The starting design is a 124-residue nanobody with no settled position on its target, small ribosomal subunit protein uS19 from Nanoarchaeum equitans. All structures here, and all calls on whether binding rises, falls or holds, are computed rather than measured.

Target: MIFSTMAKEFRYKGYTLQELEQMSLEELAKIMPARQRRTLLRRLKFGWSDQQKKLFKKILLAKEGKYKKPIKTHARNTIILPFMVGVTVHVYNGKEYVPVQIKPEMIGHYLGEFSFTTKRPKHSAPGIGATRSSAHVSKK

Starting design: QVQLVESGGGLVQPGGSLRLSCAASGFTFSKDDMNWVRQPPGKGLEWVSGIDSSGDDTTYADSVEGRFTIIRDNDKKMVYLQMTSLKTEDTAVYYCARELGFGEGRYRPKLQVEGQGTQVTVSS

Predicted complex (target, then binder):
């Protein structure tokens, strides 16, 4: 109801979040960039890892209010799918679990992109060689 | 062929207890998560509780948490629902459900309800 009356809903390639959530993995892969498409087609053909299956189930349960524990995962190499939006996942970065609140704009990115494995020190002054990772880029 | 046979329902007074059973066959029971769902009179199905394949991780709807306990026995291919402190709102047909995984080109599991269910009636 609320979504049907809001003209400013998030859209990806013309699809609303609700429409994206109803897509099969094959349909979703067709609208993704080539790298993500190839990865999703491999998941369709060979399946998800056990860590990813556990992660996805906990996300689905949490969206329904049926999983109330913090969701923690090491599965950094997981493409963010539409059904994951709205859930906070604590993603391991090699040292600690970093809470990542999944937003619609993150769809298609890897989960680990939002849980940095290395962080610029507080005292990194001008003149220290720049690291050009997507996690570092000031961002748009 | 998948079969899920529920039993153990009955008429009970408010505050009473019942234990429901579900006998499963026709699939590799120990690999699948299992759930209980219920259908109150004149209403659709609502999820009650779930248990993972190992039996270690259990979940409950808010309306039954603290009162119901889901248990599985993988050797006997059984799922149970121990119900206590029953309320008139718990009156429903109860079904066990097999959770279908992600192997069908989907990234969401579905619940497979195959049995005829067992009637639980809570009335004074």
């Amino acid at each position: 109801m609320i979504f049907s009356t809001m003209a400013k809903e998030f859209r990806y390639k013309g699809y609303t979040l609700q429409e994206l959530e109803q897509m099969s993995l094959e349909e979703l892969a067709k609208i993704m960039p080539a790298r993500q498409r190839r990865t999703l087609l491999r998941r369709l053909k060979f399946g998800w890892s056990d860590q990813q299956k556990k992660l996805f189930k906990k996300i689905l349960l949490a969206k329904e209010g049926k999983y109330k524990k913090p969701i923690k995962t090491h599965a950094r190499n997981t493409i963010i799918l539409p059904f994951m939006v709205g859930v906070t996942v604590h993603v391991y970065n090699g040292k600690e679990y970093v809470p990542v609140q999944i937003k619609p704009e993150m769809i298609g990115h890897y989960l680990g992109e939002f849980s940095f494995t290395t962080k610029r020190p507080k005292h990194s002054a001008p003149g220290i060689g720049a690291t050009r990772s997507s996690a570092h880029v000031s961002k748009k | 062929q998948v079969q899920l046979v529920e039993s153990g329902g009955g008429l009970v007074q408010p505050g009473g207890s019942l234990r429901l059973s579900c006998a499963a066959s026709g699939f590799t029971f120990s690999k699948d998560d299992m759930n209980w769902v219920r259908q109150p009179p004149g209403k659709g199905l609502e999820w009650v509780s779930g248990i993972d394949s190992s039996g270690d991780d259990t979940t409950y709807a808010d309306s039954v948490e603290g009162r119901f306990t889901i248990i599985r026995d993988n050797d006997k291919k059984m799922v149970y629902l121990q119900m206590t402190s029953l309320k008139t709102e718990d009156t429903a047909v109860y079904y066990c459900a097999r959770e279908l995984g992600f192997g069908e080109g989907r990234y969401r599991p579905k619940l497979q309800v195959e049995g005829q269910g067992t009637q639980v009636t809570v009335s004074s």

Numbering is sequential along each chain, not an antibody scheme. Each candidate is built on and compared with the baseline, the best design so far.

Candidate 1 is R108->M, in the binder's CDR3 loop, where the arginine has no assignable contacts. If we introduce it, predicted binding stays just as poor. Removing this positive charge does not settle the nanobody, and the baseline stands.

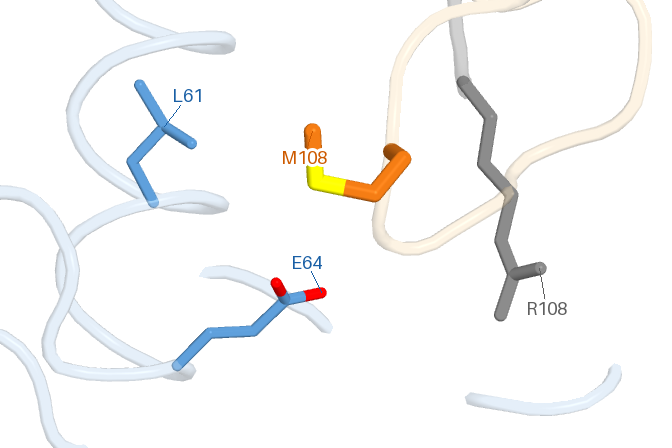
R108->M near target L61 and E64, with the old binder overlaid on the new pose, the old side chain gray, the new one orange and target residues blue. Dashes in these pictures mark polar contacts in a single prediction; some don't hold up in repeat predictions, and the text doesn't count them.

Candidate 2, F102->L + R106->S, shrinks two CDR3 side chains with no defined partners. When introduced into this binder, the pair has no predicted effect on binding. Placement remains uncertain, and neither mutation is kept.

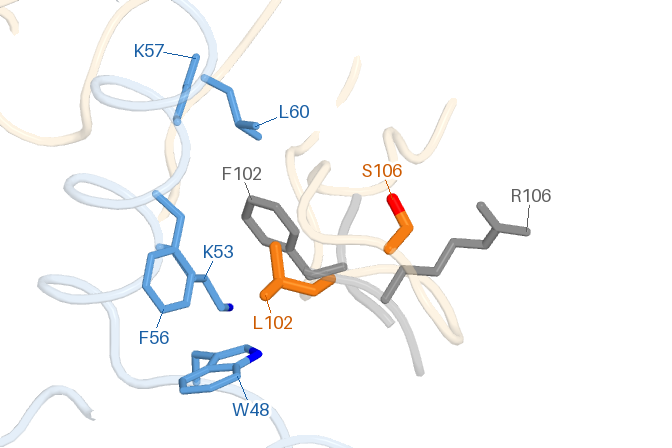
F102->L + R106->S with target W48, K53, F56, K57 and L60.

Candidate 3, D33->W, puts a large aromatic in CDR1, replacing an aspartate with no reliable contacts. This variant is expected to bind as poorly as the baseline. The added surface finds no dependable site, so D33 stays.

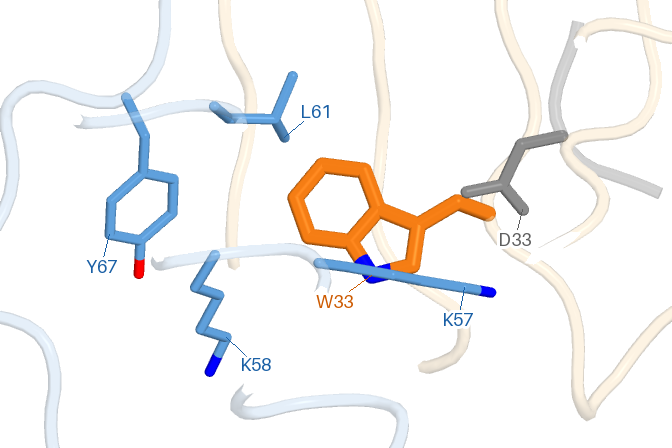
D33->W with target K57, K58, L61 and Y67.

Candidate 4, D57->E, lengthens a CDR2 acid that has no established partner. From what the model says, binding is likely no different. The extra reach yields no trustworthy pose and is dropped.

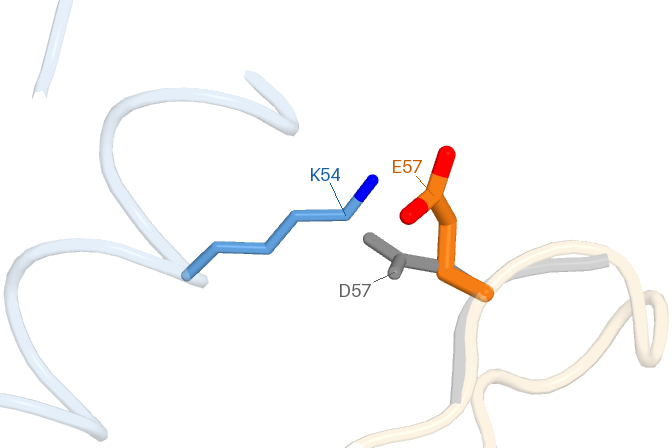
D57->E near target K54, with the old binder overlaid on the new pose.

Candidate 5, R108->L, returns to the unplaced arginine of candidate 1. Incorporating it is not expected to alter affinity. Leucine, like methionine, leaves the pose unresolved, and arginine stays.

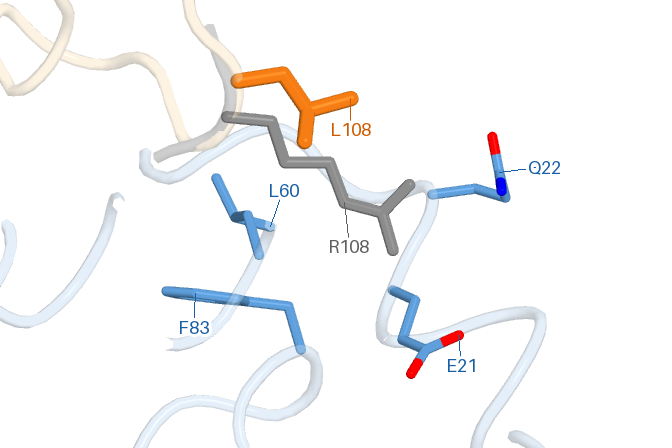
R108->L with target E21, Q22, L60 and F83.

Candidate 6, D57->F + T59->E, adds a ring and relocates a negative charge, at binder positions with no clear contacts. With both introduced, we see equally poor predicted binding. No convincing interface forms, and both are discarded.

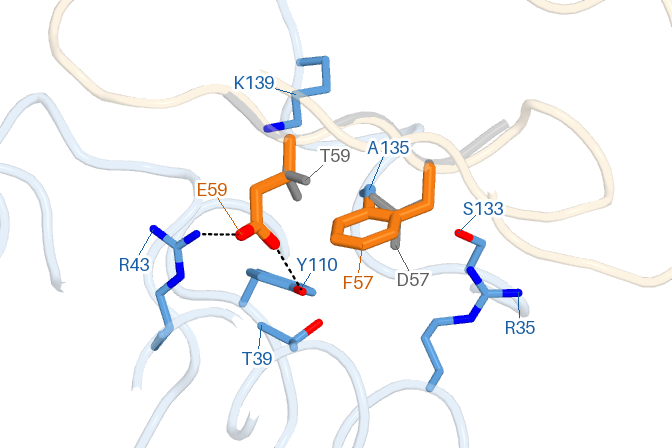
D57->F + T59->E with target R35, T39, R43, Y110, S133, A135 and K139, the old binder overlaid on the new pose.

Candidate 7 is G105->I + R108->N, at two CDR3 positions lacking defined partners. In this binder, the mutations leave modelled binding as weak as before. The nanobody is still unplaced, so the starting design remains the baseline.

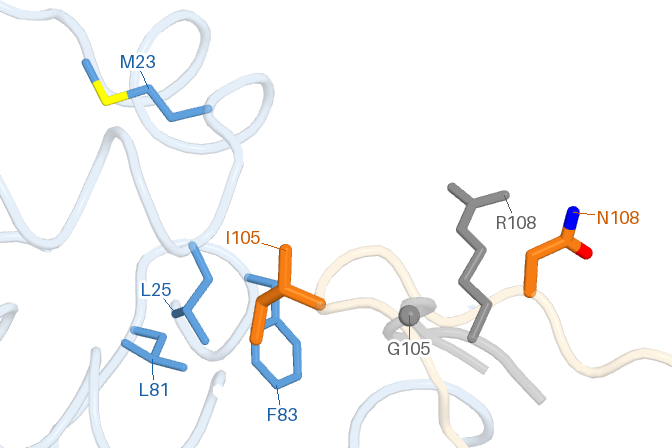
G105->I + R108->N with target M23, L25, L81 and F83, the old binder overlaid on the new pose.

Candidate 8, Y107->M, swaps a CDR3 aromatic with no assignable contacts for a flexible side chain. The prediction for this variant is the same poor binding. There is no reliable pose to interpret, and tyrosine stays.

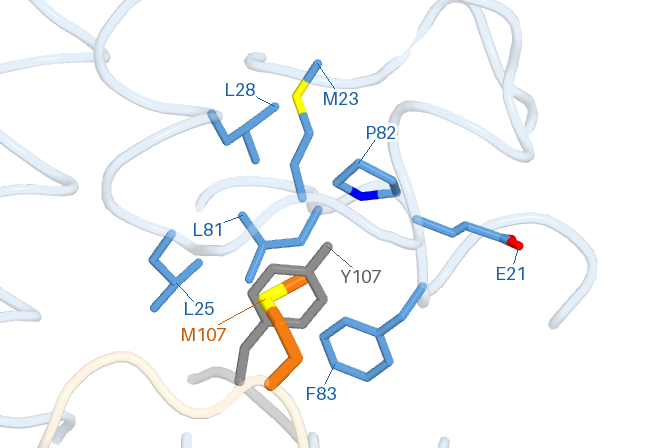
Y107->M with target E21, M23, L25, L28, L81, P82 and F83.

Candidate 9, G105->P, replaces a CDR3 glycine that has no established contacts. According to the model, it likely enhances binding. A defined pose appears, with binder P105 nestled against a hydrophobic patch of target W48, F56, L81 and F83. Proline probably both stiffens the loop and supplies a compact nonpolar surface. Isoleucine here did not help, suggesting that hydrophobicity alone is insufficient, although it came with a second mutation. G105->P enters the baseline.

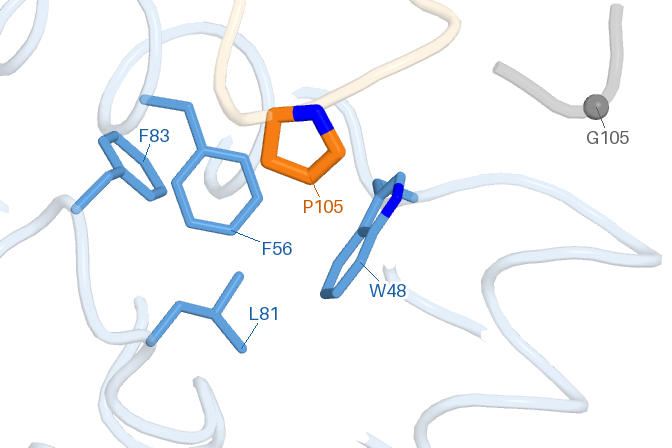
G105->P with target W48, F56, L81 and F83, the old binder overlaid on the new pose.

Candidate 10 repeats D57->E, now with the binder's aspartate resting on target Y67 and forming a salt bridge to target K69. Incorporating it leaves predicted affinity about the same. Glutamate keeps both interactions, and binder R106 picks up packing against target M23. Either acid apparently serves, and the baseline retains D57.

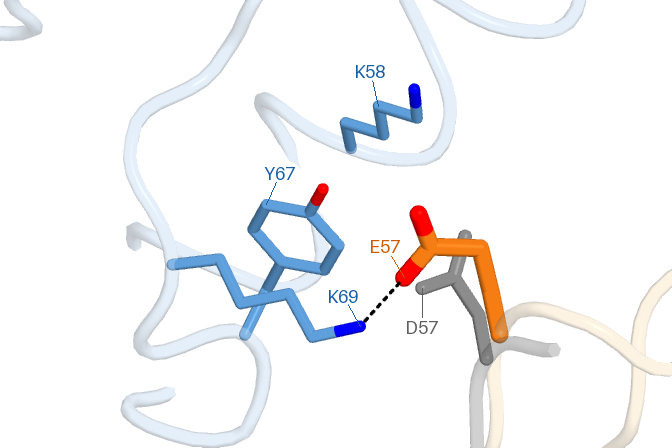
D57->E with target K58, Y67 and K69.

Candidate 11 is T59->W, at the edge of CDR2, where the threonine only grazes target L61 and K66. If we introduce it, we see tighter predicted binding. Binder W59 lies against target K57, L61 and Y67. The broad indole plausibly fills space that threonine cannot, meeting a leucine, an aromatic ring and the nonpolar stem of a lysine. The baseline now carries G105->P + T59->W.

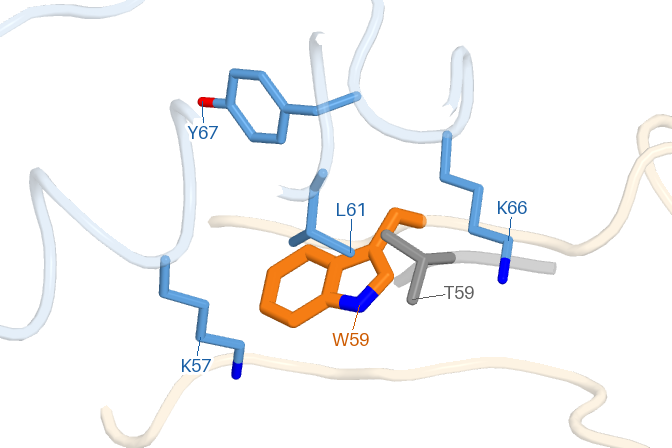
T59->W with target K57, L61, K66 and Y67.

Candidate 12 is R106->I. The binder's arginine hydrogen-bonds to the backbone of target E21, Q22 and M23 and leans on target F83. When introduced, the mutation is predicted to impair binding. Isoleucine contacts target L81 and F83, and the pose shifts. Binder F102 loses target W48 and F56, and binder P105 trades target W48 for S24. Binder T58 gains a backbone hydrogen bond to target K69, and binder E99 gains packing on target K57. These gains seem not to repay the disturbed loop and the hydrogen bonds that isoleucine's side chain cannot make. R106 stays.

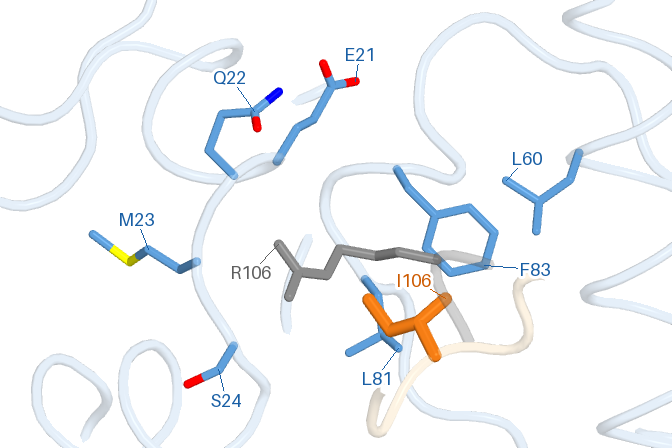
R106->I with target E21, Q22, M23, S24, L60, L81 and F83.

Candidate 13, D56->E + E99->D, lengthens one binder acid and shortens another. D56 just brushes target K69, while E99 forms a salt bridge with target K57. This variant is expected to bind better. The contacts do not readily explain why: binder E56 has no lasting partner, and D99 scarcely reaches target K57.

Elsewhere, binder D33 gains packing on target K57, and binder T58 a backbone hydrogen bond to target K69. Binder W59 loses target K57, binder F102 loses target W48, and binder E65 loses its salt bridge to target K68. A better overall fit is possible, but neither mutation can be credited alone. Both join the baseline.

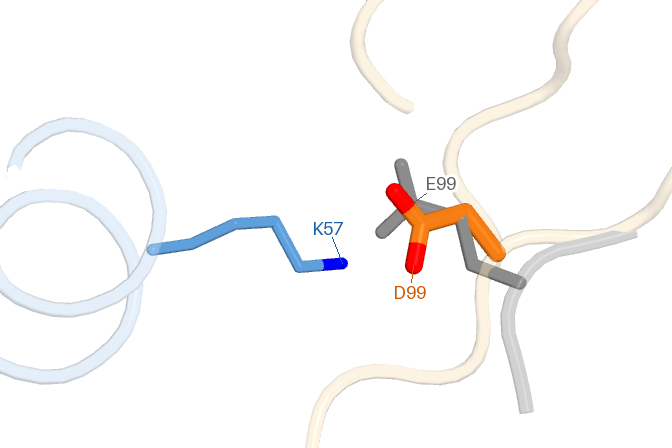
E99->D near target K57, with the old binder overlaid on the new pose.

Candidate 14, W59->T, restores the binder's original threonine where tryptophan now covers target L61, K66 and Y67. From what the model says, it likely diminishes binding sharply. The nanobody no longer has a reliable pose, which points to W59 as an anchor. Threonine did support a pose in candidate 9, so reliance on tryptophan seems to have grown with the two acid swaps. W59 stays.

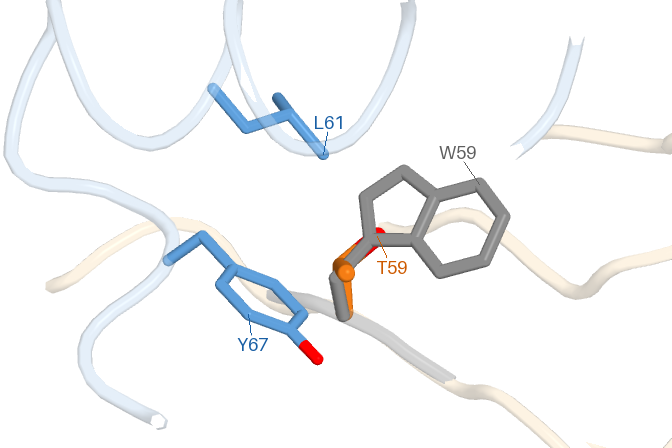
W59->T with target L61 and Y67, the old binder overlaid on the new pose.

Candidate 15, E104->P, replaces a CDR3 glutamate that makes no persistent contact. Incorporating it is predicted to reduce affinity. The pose shifts, and binder P104 occupies target L25, W48, F56, L81 and F83, while binder P105 loses W48, F56 and L81. Binder F102 gains packing on target F56 and K57, and binder Y60 a backbone hydrogen bond to target K68. The second proline appears to displace the first rather than add to it, and may overconstrain the loop. E104 stays.

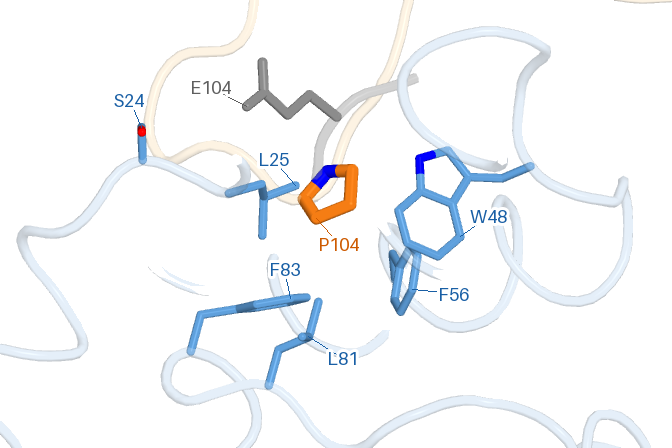
E104->P with target S24, L25, W48, F56, L81 and F83.

The best design overall is candidate 13, carrying D56->E + T59->W + E99->D + G105->P. It is predicted to bind far better than the start, with moderate confidence in the modelled interface.

Final design: QVQLVESGGGLVQPGGSLRLSCAASGFTFSKDDMNWVRQPPGKGLEWVSGIDSSGEDTWYADSVEGRFTIIRDNDKKMVYLQMTSLKTEDTAVYYCARDLGFGEPRYRPKLQVEGQGTQVTVSS

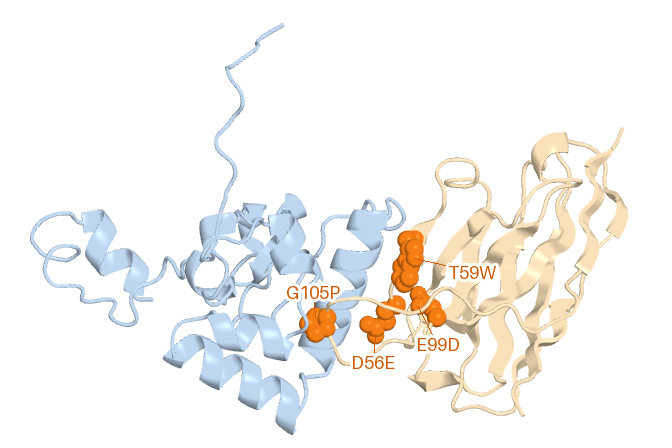
The whole final complex, with the target pale blue, the binder pale orange and side chains that differ from the start as orange spheres.

For this target, the predictions favor two nonpolar anchors. One is a compact, rigid proline at binder position 105, on target L25, W48, F56, L81 and F83. The other is a large aromatic, tryptophan, at binder position 59, on target L61, K66 and Y67, with binder W47 also against K66.

Around them, the favored design meets the target's lysines with acids: binder D33 pairs with target K57, binder D57 with target K58 and K69, and binder D62 with target K68. D57 also packs against and hydrogen-bonds to target Y67, and glutamate there looked about as good. Binder R108 pairs with target E64, and binder T58 makes a backbone hydrogen bond to target K69. Most of these polar contacts were not tested individually in a settled pose, and binder E56 and D99 are supported only as a pair.

On the binder, the predictions argue against shrinking position 59 to threonine, trading the hydrogen-bonding arginine at 106 for isoleucine, or placing a second proline at 104, where it competes for a patch already occupied.